# Nanobody Recognition of a DUF3168 Domain-Containing Protein

Target, a DUF3168 domain-containing protein from a marine sediment metagenome: MIDAVAAIREVLLADAALVVKVGDRVYLQRLPEGHDFDNQAVVLTIRGGSTDLYVPFIRPSVQFQCWGKDTIDAQETYRLLHDALHDKSRVAVGSGFLVYAFEEVHGQNLIDPDSKRPYVVAMFRAILRKD

Starting nanobody, numbered sequentially along the chain: QVQLQESGGGLVQAGGSLRLSCAASGRGFDDYEIAWFRQTPGKEREFVAAIVIEYGVLLYADSVKGRLTISRGNAKNTVSLQMNVLKPDDTAVYYCAAMGITSLGGYDYWGQGTQVTVSS

The predicted pose of the binder on its target:
Amino acid sequence: MIDAVAAIREVLLADAALVVKVGDRVYLQRLPEGHDFDNQAVVLTIRGGSTDLYVPFIRPSVQFQCWGKDTIDAQETYRLLHDALHDKSRVAVGSGFLVYAFEEVHGQNLIDPDSKRPYVVAMFRAILRKD
Amino acid sequence: QVQLQESGGGLVQAGGSLRLSCAASGRGFDDYEIAWFRQTPGKEREFVAAIVIEYGVLLYADSVKGRLTISRGNAKNTVSLQMNVLKPDDTAVYYCAAMGITSLGGYDYWGQGTQVTVSS
């Protein structure tokens, strides 16, 4: 069974423009405790997607949170994420093979009620080989 | 919603070629992934190939890669499956199917199928 989270994370970490701003701060599910909100970061969560027993591909729907120190910074994180993943095709990584990815839901500005920090939420569809 | 109709099936000798067509009617053709499946009696259906219409992304089962080619057809709202170097094992009913590209389910729309028979 393919590790879709690891594969998608590896695709993002191979993008130079994104990595210049977020480093390796591409996290699963939530920001780590003690995250420095002056730093840009991406959080990804698999929210479901389509799969079929007879099809050798999976199609996860992936939620991204794009963080920064203010709204302008968070929007920059989002544009870098979008450019790293949207229309990305046929990318082999250590954990798998990304056939294609595209944006399902354009970024939406939100404010985290606990930290009072802005972030952008977007949804992408990825298509990966099962094996 | 979309309705699908296959055509182009028939009898062909081994080594021959055949071109299947899937005509889609209804709205939003570009919002679908269109796939070909095949099935022989008593067996589970088998994925053959798919095209994500809006982005032109092509997906193939490993068993058919290099011999079968999926593409948009020449006619409006059609998908074609070019089948080359056919083998008796390619004998099956071929179905086209559609899934919305943002669907959380599987292929919801199916055609009635077209028979392909490859003789020795």

Every structure and every binding outcome described here is a product of computation; none has been measured in the laboratory.

## CDR3 and the strand face

The first candidate carries two edits in CDR3: valine in place of Thr102 and glutamate in place of Leu104. Together they are predicted to be strongly deleterious, and the working design stays as it is. In that design, the binder's Thr102 rests against the target's Glu104 while its backbone hydrogen-bonds to the target's Arg125, and the binder's Leu104 sits against the target's Gly49. With both edits in place, the model no longer offers a trustworthy placement for either residue. A likely reason is that glutamate brings a negative charge to a spot where an uncharged side chain had met glycine. Valine's share of the loss cannot be separated.

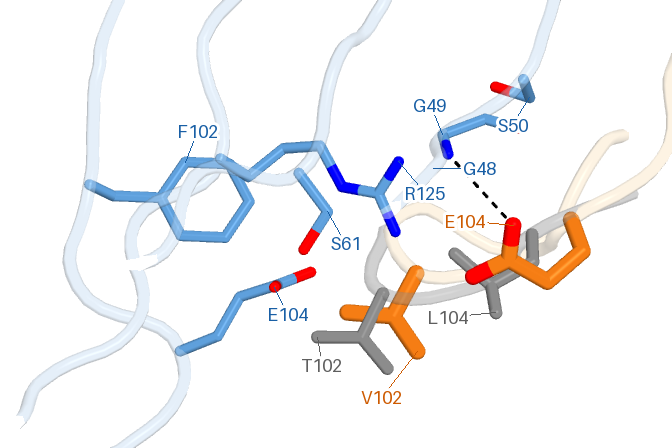
Valine in place of Thr102 and glutamate in place of Leu104, near the target's Gly49, Glu104 and Arg125, with the old side chains gray, the new ones orange and the target's residues blue. In every panel, a dashed line is a polar contact in that particular model; only those that persist from model to model count as bonds in the text.

The next candidate has arginine in place of Leu59, in CDR2, and leucine in place of Ile101, in CDR3. The pair is predicted to be strongly deleterious, so neither edit is kept. The binder's Leu59 lies against the target's Phe57 and Val99, and its Ile101 against the target's Phe102; neither contact can be placed reliably in the candidate. Arginine is probably the harder edit to accommodate, since it puts a positive charge among apolar side chains. Leucine for isoleucine is a much milder change, but it has not been tested alone.

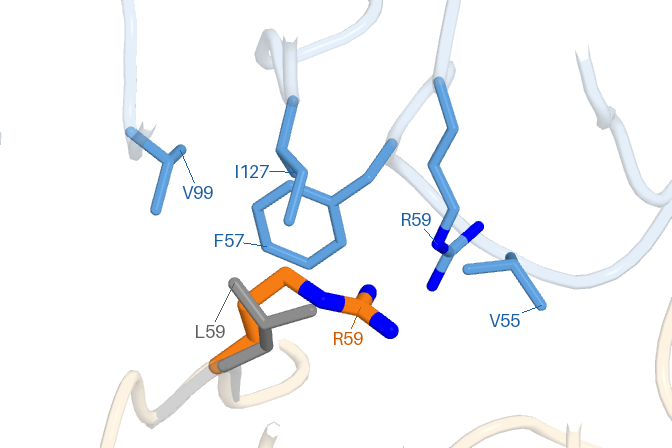
Arginine in place of Leu59, laid onto the earlier design's pose, beside the target's Phe57 and Val99.

Isoleucine in place of Val57 and arginine in place of Met99 make up another candidate, one edit in CDR2 and one in CDR3. Its predicted effect is strongly deleterious, and the working design is unchanged. Before the edits, the binder's Val57 touches the target's Tyr100, and its Met99 lies along the target's Arg59. Afterward, neither position has a dependable pose. Repulsion between like charges may explain much of this, because the new arginine would face the target's Arg59. Isoleucine adds only a little bulk, and its own effect remains unknown.

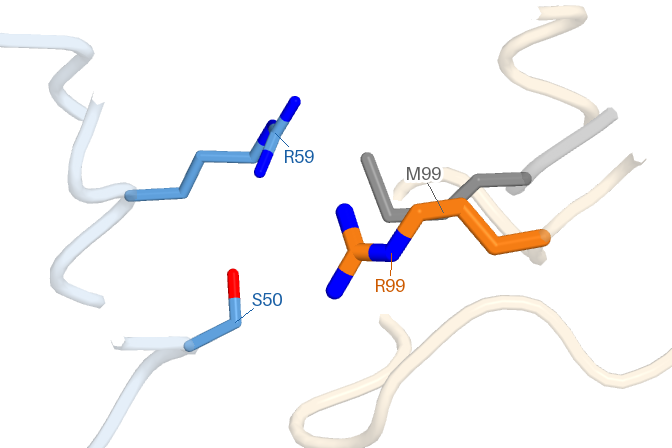
Arginine in place of Met99, drawn with the target's Ser50 and Arg59.

## The CDR2 turn and its neighbors

A single edit follows in CDR2: lysine in place of Glu54. It is predicted to be beneficial, and Lys54 is carried forward. The contacts do not explain the gain. Glu54 has no steady partner on the target, and neither does the lysine that replaces it. The edit reverses a charge, which could matter at longer range, but that is only a conjecture. What the result does show is that a position can affect the prediction without visibly touching the target.

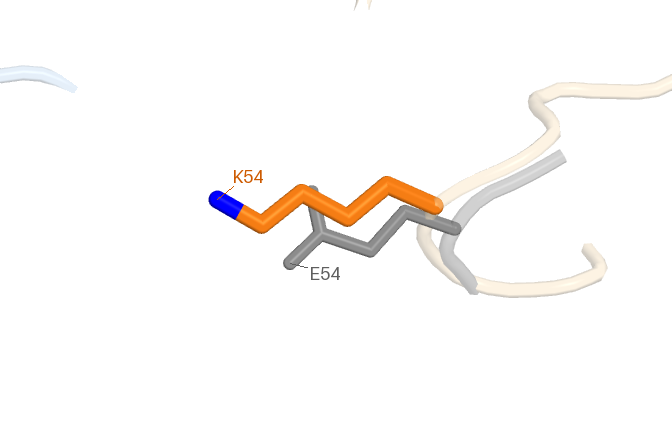
Lysine in place of Glu54, with no target residue close enough to be drawn.

On the Lys54 background, the next candidate places aspartate in place of Ser103 and glutamate in place of Gly105, both in CDR3. This combination is predicted to be strongly deleterious and is dropped. The backbone of residue 103 still hydrogen-bonds to the target's Arg125, so that link is not what fails. Gly105 gives up only a slight contact with the target's Ser50. Elsewhere, the binder's Thr102 no longer rests against the target's Glu104, and the binder's Asp62 moves away from the target's Asp131, a like charge. These changes look too small to account for so large a predicted loss.

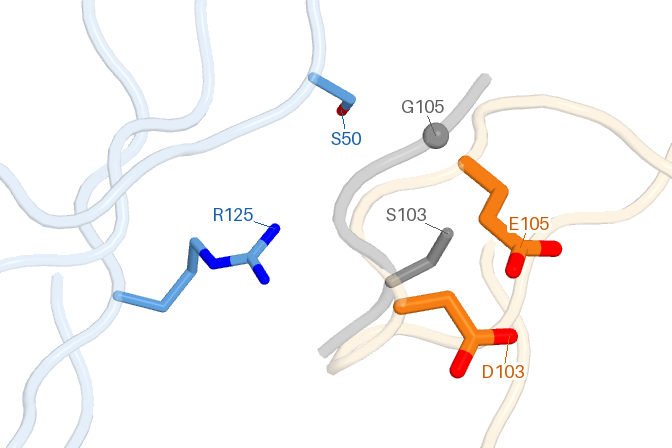
Aspartate in place of Ser103 and glutamate in place of Gly105, near the target's Ser50 and Arg125.

Two CDR2 edits come next: tryptophan in place of Tyr55 and histidine in place of Leu59. The prediction is strongly deleterious, and both are set aside. The binder's Tyr55 lies against the target's Tyr100 and Phe102. Its Leu59 meets the target's Phe57, Val99 and Ile127. Neither replacement settles into a credible pose. Histidine is more polar than leucine and so probably suits this apolar group less well, while tryptophan keeps an aromatic side chain but makes it larger. The candidate cannot say which edit costs more.

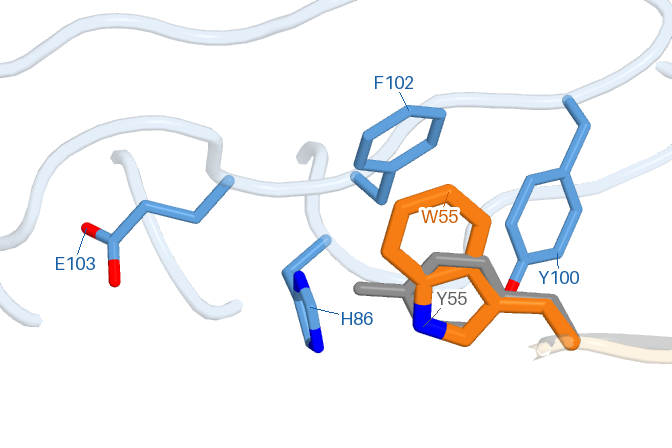
Tryptophan in place of Tyr55, laid onto the earlier design's pose, beside the target's Tyr100 and Phe102.

Position 59 changes again in a candidate with phenylalanine in place of Leu59 and tyrosine in place of Gly105. Here too the predicted effect is strongly deleterious, and the working design keeps leucine and glycine. Phenylalanine is apolar, as leucine is, yet the model cannot place it with confidence against the target's Phe57, Val99 and Ile127. Size is a plausible obstacle at both positions, most of all at 105, where a large aromatic side chain replaces a glycine that only grazes the target's Ser50. The two effects remain entangled.

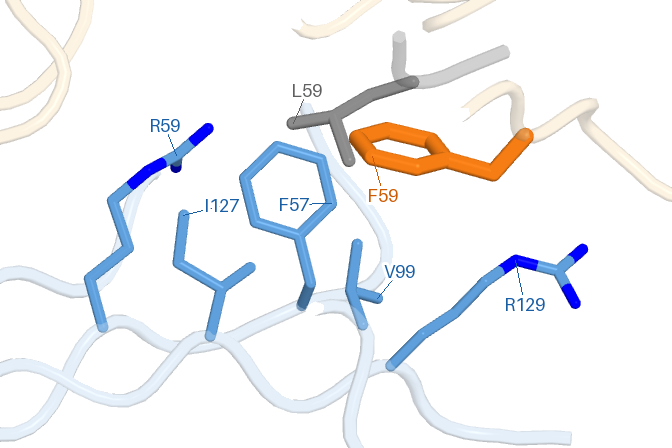
Phenylalanine in place of Leu59, near the target's Phe57, Val99 and Ile127.

## Glu104, the aromatic pair and the glycines

Histidine in place of Thr102 is tried by itself in CDR3. The edit is predicted to be neutral, so the working design keeps threonine. The contacts look slightly richer: the new side chain still rests against the target's Glu104 and also hydrogen-bonds to it, while the binder's backbone keeps its hydrogen bond to the target's Arg125. Histidine is polar and evidently compatible with this acidic neighbor, but the added hydrogen bond brings no predicted gain. A better-looking contact is not always a better-ranked design.

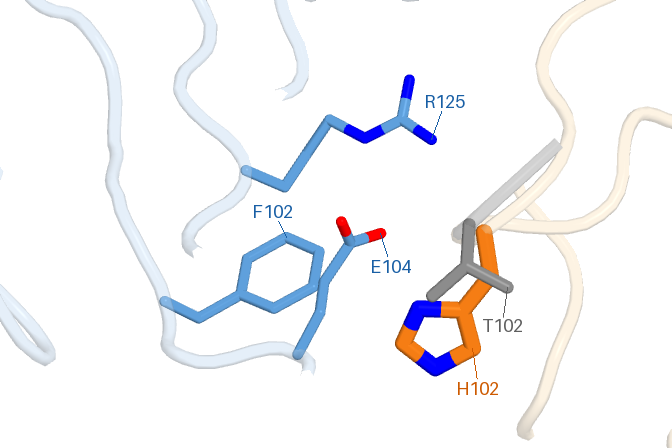
Histidine in place of Thr102, beside the target's Glu104 and Arg125.

Phenylalanine in place of Tyr55 is then paired with histidine in place of Leu104, joining an edit in CDR2 to one in CDR3. The combination is predicted to be beneficial, and both edits enter the working design. Phe55 keeps the contacts that Tyr55 made with the target's Tyr100 and Phe102, which suggests that the aromatic ring matters more there than the hydroxyl. At 104, leucine had only grazed the target's Gly48, Gly49, Ser50, Ser61 and Arg125, whereas histidine rests more firmly on Gly48 and Gly49. The binder's Asp62 also no longer sits close to the target's Asp131. Credit for the gain belongs to the pair, since neither edit is tested alone.

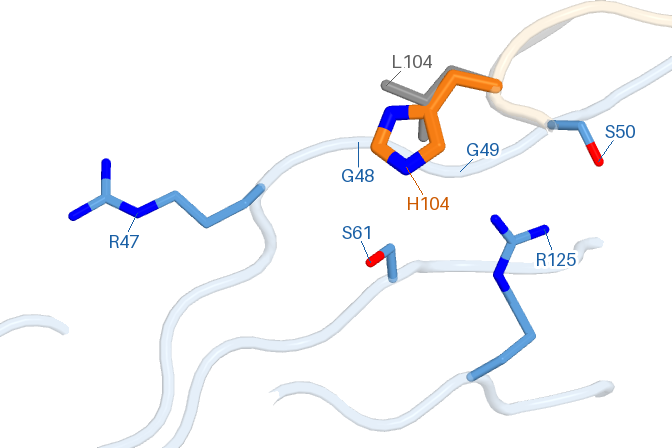
Histidine in place of Leu104, beside the target's Gly48 and Gly49.

The following candidate has leucine in place of Phe55 and methionine in place of Tyr107. It is predicted to be strongly deleterious, and Phe55 and Tyr107 remain. Leucine is apolar but lacks the ring that had met the target's Tyr100 and Phe102. Methionine cannot supply the hydrogen bond that the binder's Tyr107 makes to the target's Arg59. Either loss could plausibly hurt, and with no reliable pose for the new residues, the model does not show which dominates.

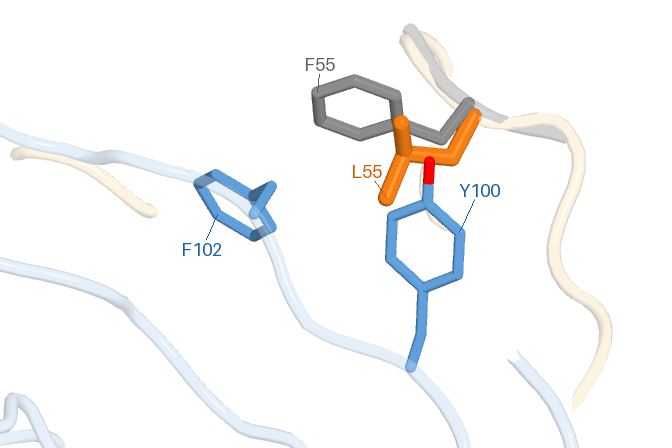
Leucine in place of Phe55, laid onto the earlier design's pose, beside the target's Tyr100 and Phe102.

Leucine in place of Phe55 returns in the next candidate, this time with histidine in place of Tyr107. Again the prediction is strongly deleterious, and nothing is carried forward. Histidine, unlike methionine, is able to hydrogen-bond, yet the candidate fares no better and neither new residue is placed with confidence. The shared edit, leucine at 55, may be the common cause, although both candidates also lose Tyr107.

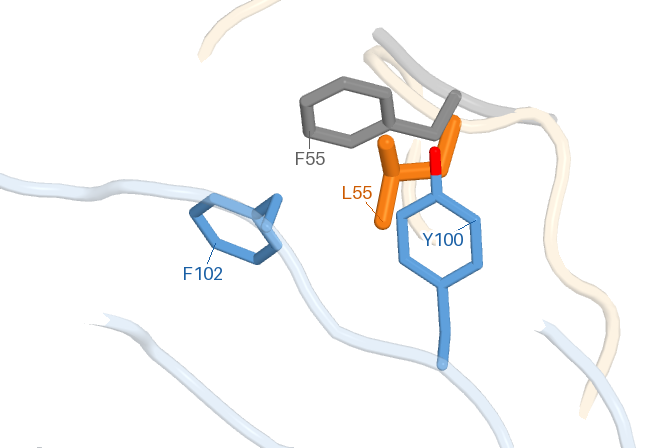
Leucine in place of Phe55 in the candidate that also changes Tyr107, laid onto the earlier design's pose near the target's Tyr100 and Phe102.

## CDR3 and CDR2 together

Histidine in place of Thr102 is tested alone once more, now beside Phe55 and His104. It is again predicted to be neutral, and threonine stays. As before, histidine adds a hydrogen bond to the target's Glu104 and leaves the backbone link to the target's Arg125 intact. The changed surroundings do not alter the verdict.

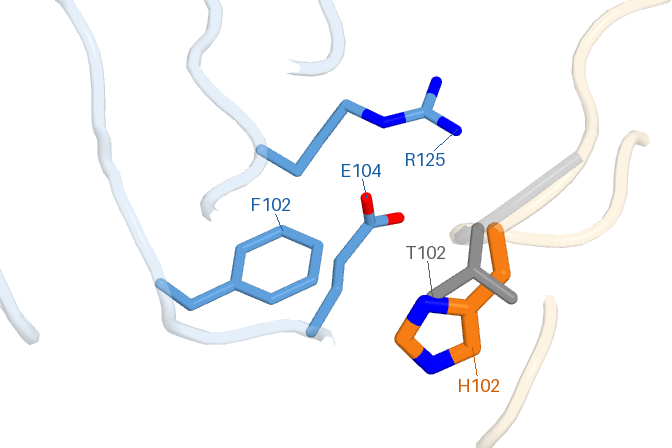
Histidine in place of Thr102, tested beside Phe55 and His104, near the target's Glu104 and Arg125.

The same histidine in place of Thr102 next appears with valine in place of Ile53, in CDR2. This pair is predicted to be beneficial, and both edits join the working design. Residue 53 has no steady contact with the target before or after the change, while His102 makes the contacts already described. Because histidine alone is neutral on this same background, the gain seems to depend on Val53, either by itself or in combination. The contacts do not show how, and valine has not been tested alone.

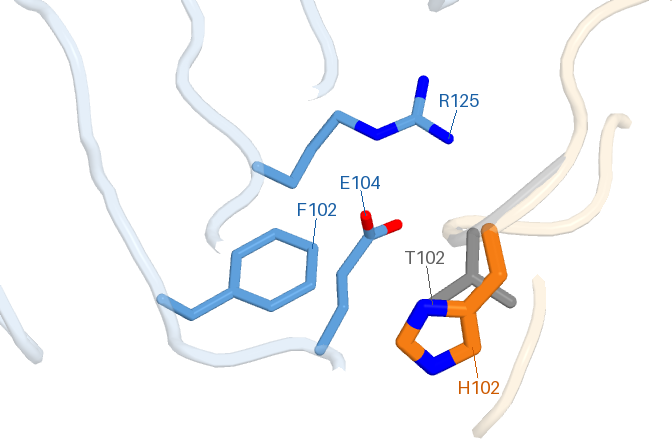
Histidine in place of Thr102, in the candidate that also changes Ile53, beside the target's Glu104 and Arg125.

Isoleucine in place of Ser103 and serine in place of His104 form another CDR3 candidate. They are predicted to be strongly deleterious, and the working design does not change. The backbone of residue 103 still hydrogen-bonds to the target's Arg125. Serine, however, only brushes the target's Gly49, Ser50 and Arg125, where His104 had rested on Gly48 and Gly49; its smaller size probably accounts for that weaker contact. The binder's His102 also loses its hydrogen bonds to the target's Glu104 and Arg125 and turns to the target's Phe102, while the binder's Tyr107 gains a contact with the target's Asp52.

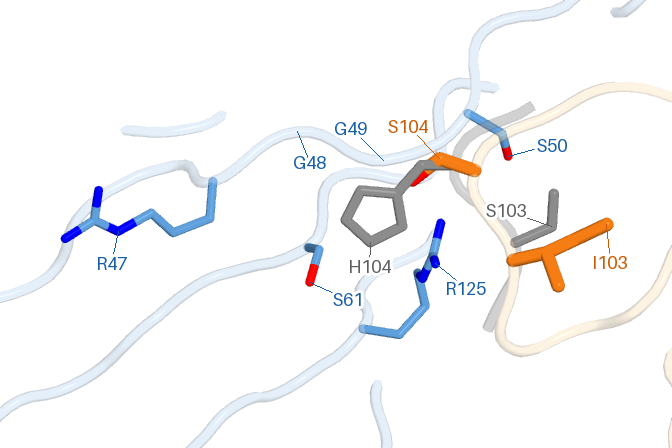
Isoleucine in place of Ser103 and serine in place of His104, near the target's Gly48, Gly49 and Arg125.

Another candidate combines tryptophan in place of Phe55 with arginine in place of Ile101. The predicted result is strongly deleterious, so both original residues stay. Phe55 lies against the target's Tyr100 and Phe102, and the binder's Ile101 also touches that Phe102. Neither new side chain finds a dependable position. Arginine probably fits poorly because it exchanges an apolar contact for a charged group. Tryptophan has now appeared at 55 in two failing candidates, each time with a second edit.

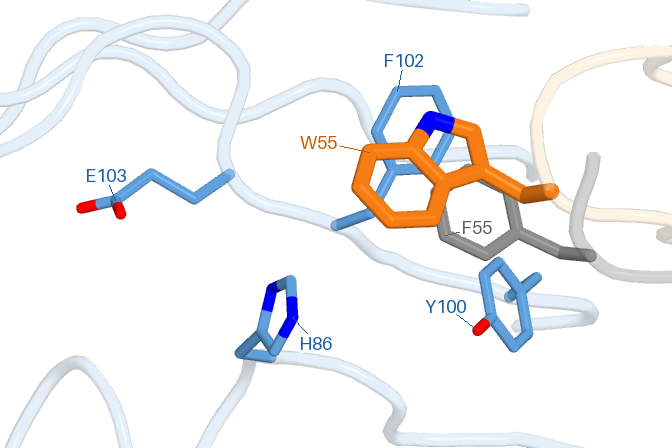
Tryptophan in place of Phe55, beside the target's Tyr100 and Phe102.

Glutamate in place of Lys54 and leucine in place of His104 restore two residues of the starting nanobody. The candidate is predicted to be strongly deleterious, and the working design keeps lysine and histidine. Residue 54 has no steady target contact in either form. Leucine at 104 returns to a loose brush with the target's Gly48, Gly49, Ser50, Ser61 and Arg125, and the binder's Arg45 no longer rests against the target's Tyr54. The weaker contact at 104 may contribute, but the two reversals cannot be weighed separately.

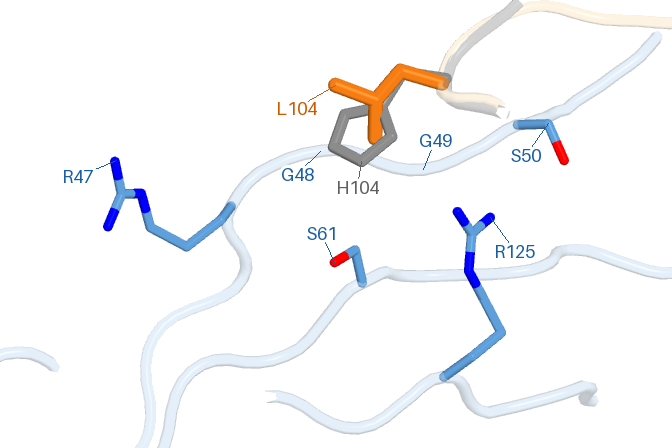
Leucine in place of His104, near the target's Gly48, Gly49 and Arg125.

The best design overall is therefore the one with Val53, Lys54, Phe55, His102 and His104, and its predicted gain over the starting nanobody is large.

Final nanobody: QVQLQESGGGLVQAGGSLRLSCAASGRGFDDYEIAWFRQTPGKEREFVAAIVVKFGVLLYADSVKGRLTISRGNAKNTVSLQMNVLKPDDTAVYYCAAMGIHSHGGYDYWGQGTQVTVSS

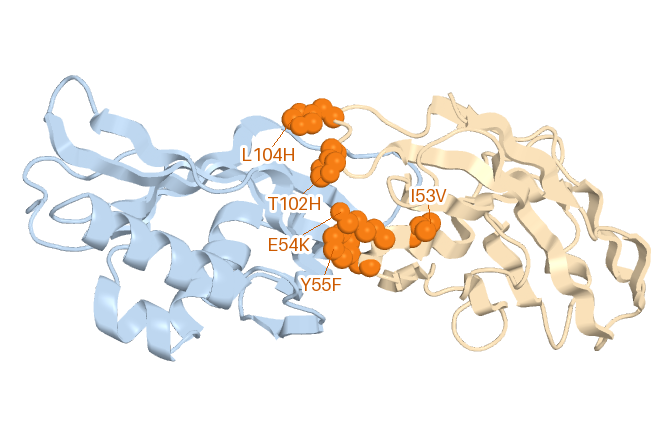
The whole final complex, with the target pale blue, the binder pale orange and the side chains that differ from the start shown as orange spheres.

## What this target wants from a binder

The predictions favor an aromatic side chain of moderate size at binder position 55, against the target's Tyr100 and Phe102. Tyrosine and phenylalanine both serve, while leucine and tryptophan appear only in failing pairs. Position 59 favors leucine beside the target's Phe57, Val99 and Ile127; arginine, histidine and phenylalanine all fail there, though always in company. Apolar Val57, Met99 and Ile101 are also best kept, and arginine is a poor prospect at 99, facing the target's Arg59.

In CDR3, position 102 accepts threonine or histidine beside the target's Glu104, with no predicted difference when that edit stands alone. Histidine is the favored choice at 104, over the target's Gly48 and Gly49, although its gain arrives together with Phe55. Small, uncharged Ser103 and Gly105 are the safer choices, since every candidate that changes them fails. Tyr107 is worth keeping for its hydrogen bond to the target's Arg59, as is Glu33, whose salt bridge to that same arginine is never put to the test.

Lysine at 54 is the clearest single improvement, and valine at 53 helps in the company of His102. Neither touches the target steadily, so contacts alone are an incomplete guide. What to avoid, on these predictions, is charge among the apolar contacts, added bulk at 59 or 105, and the loss of the ring at 55.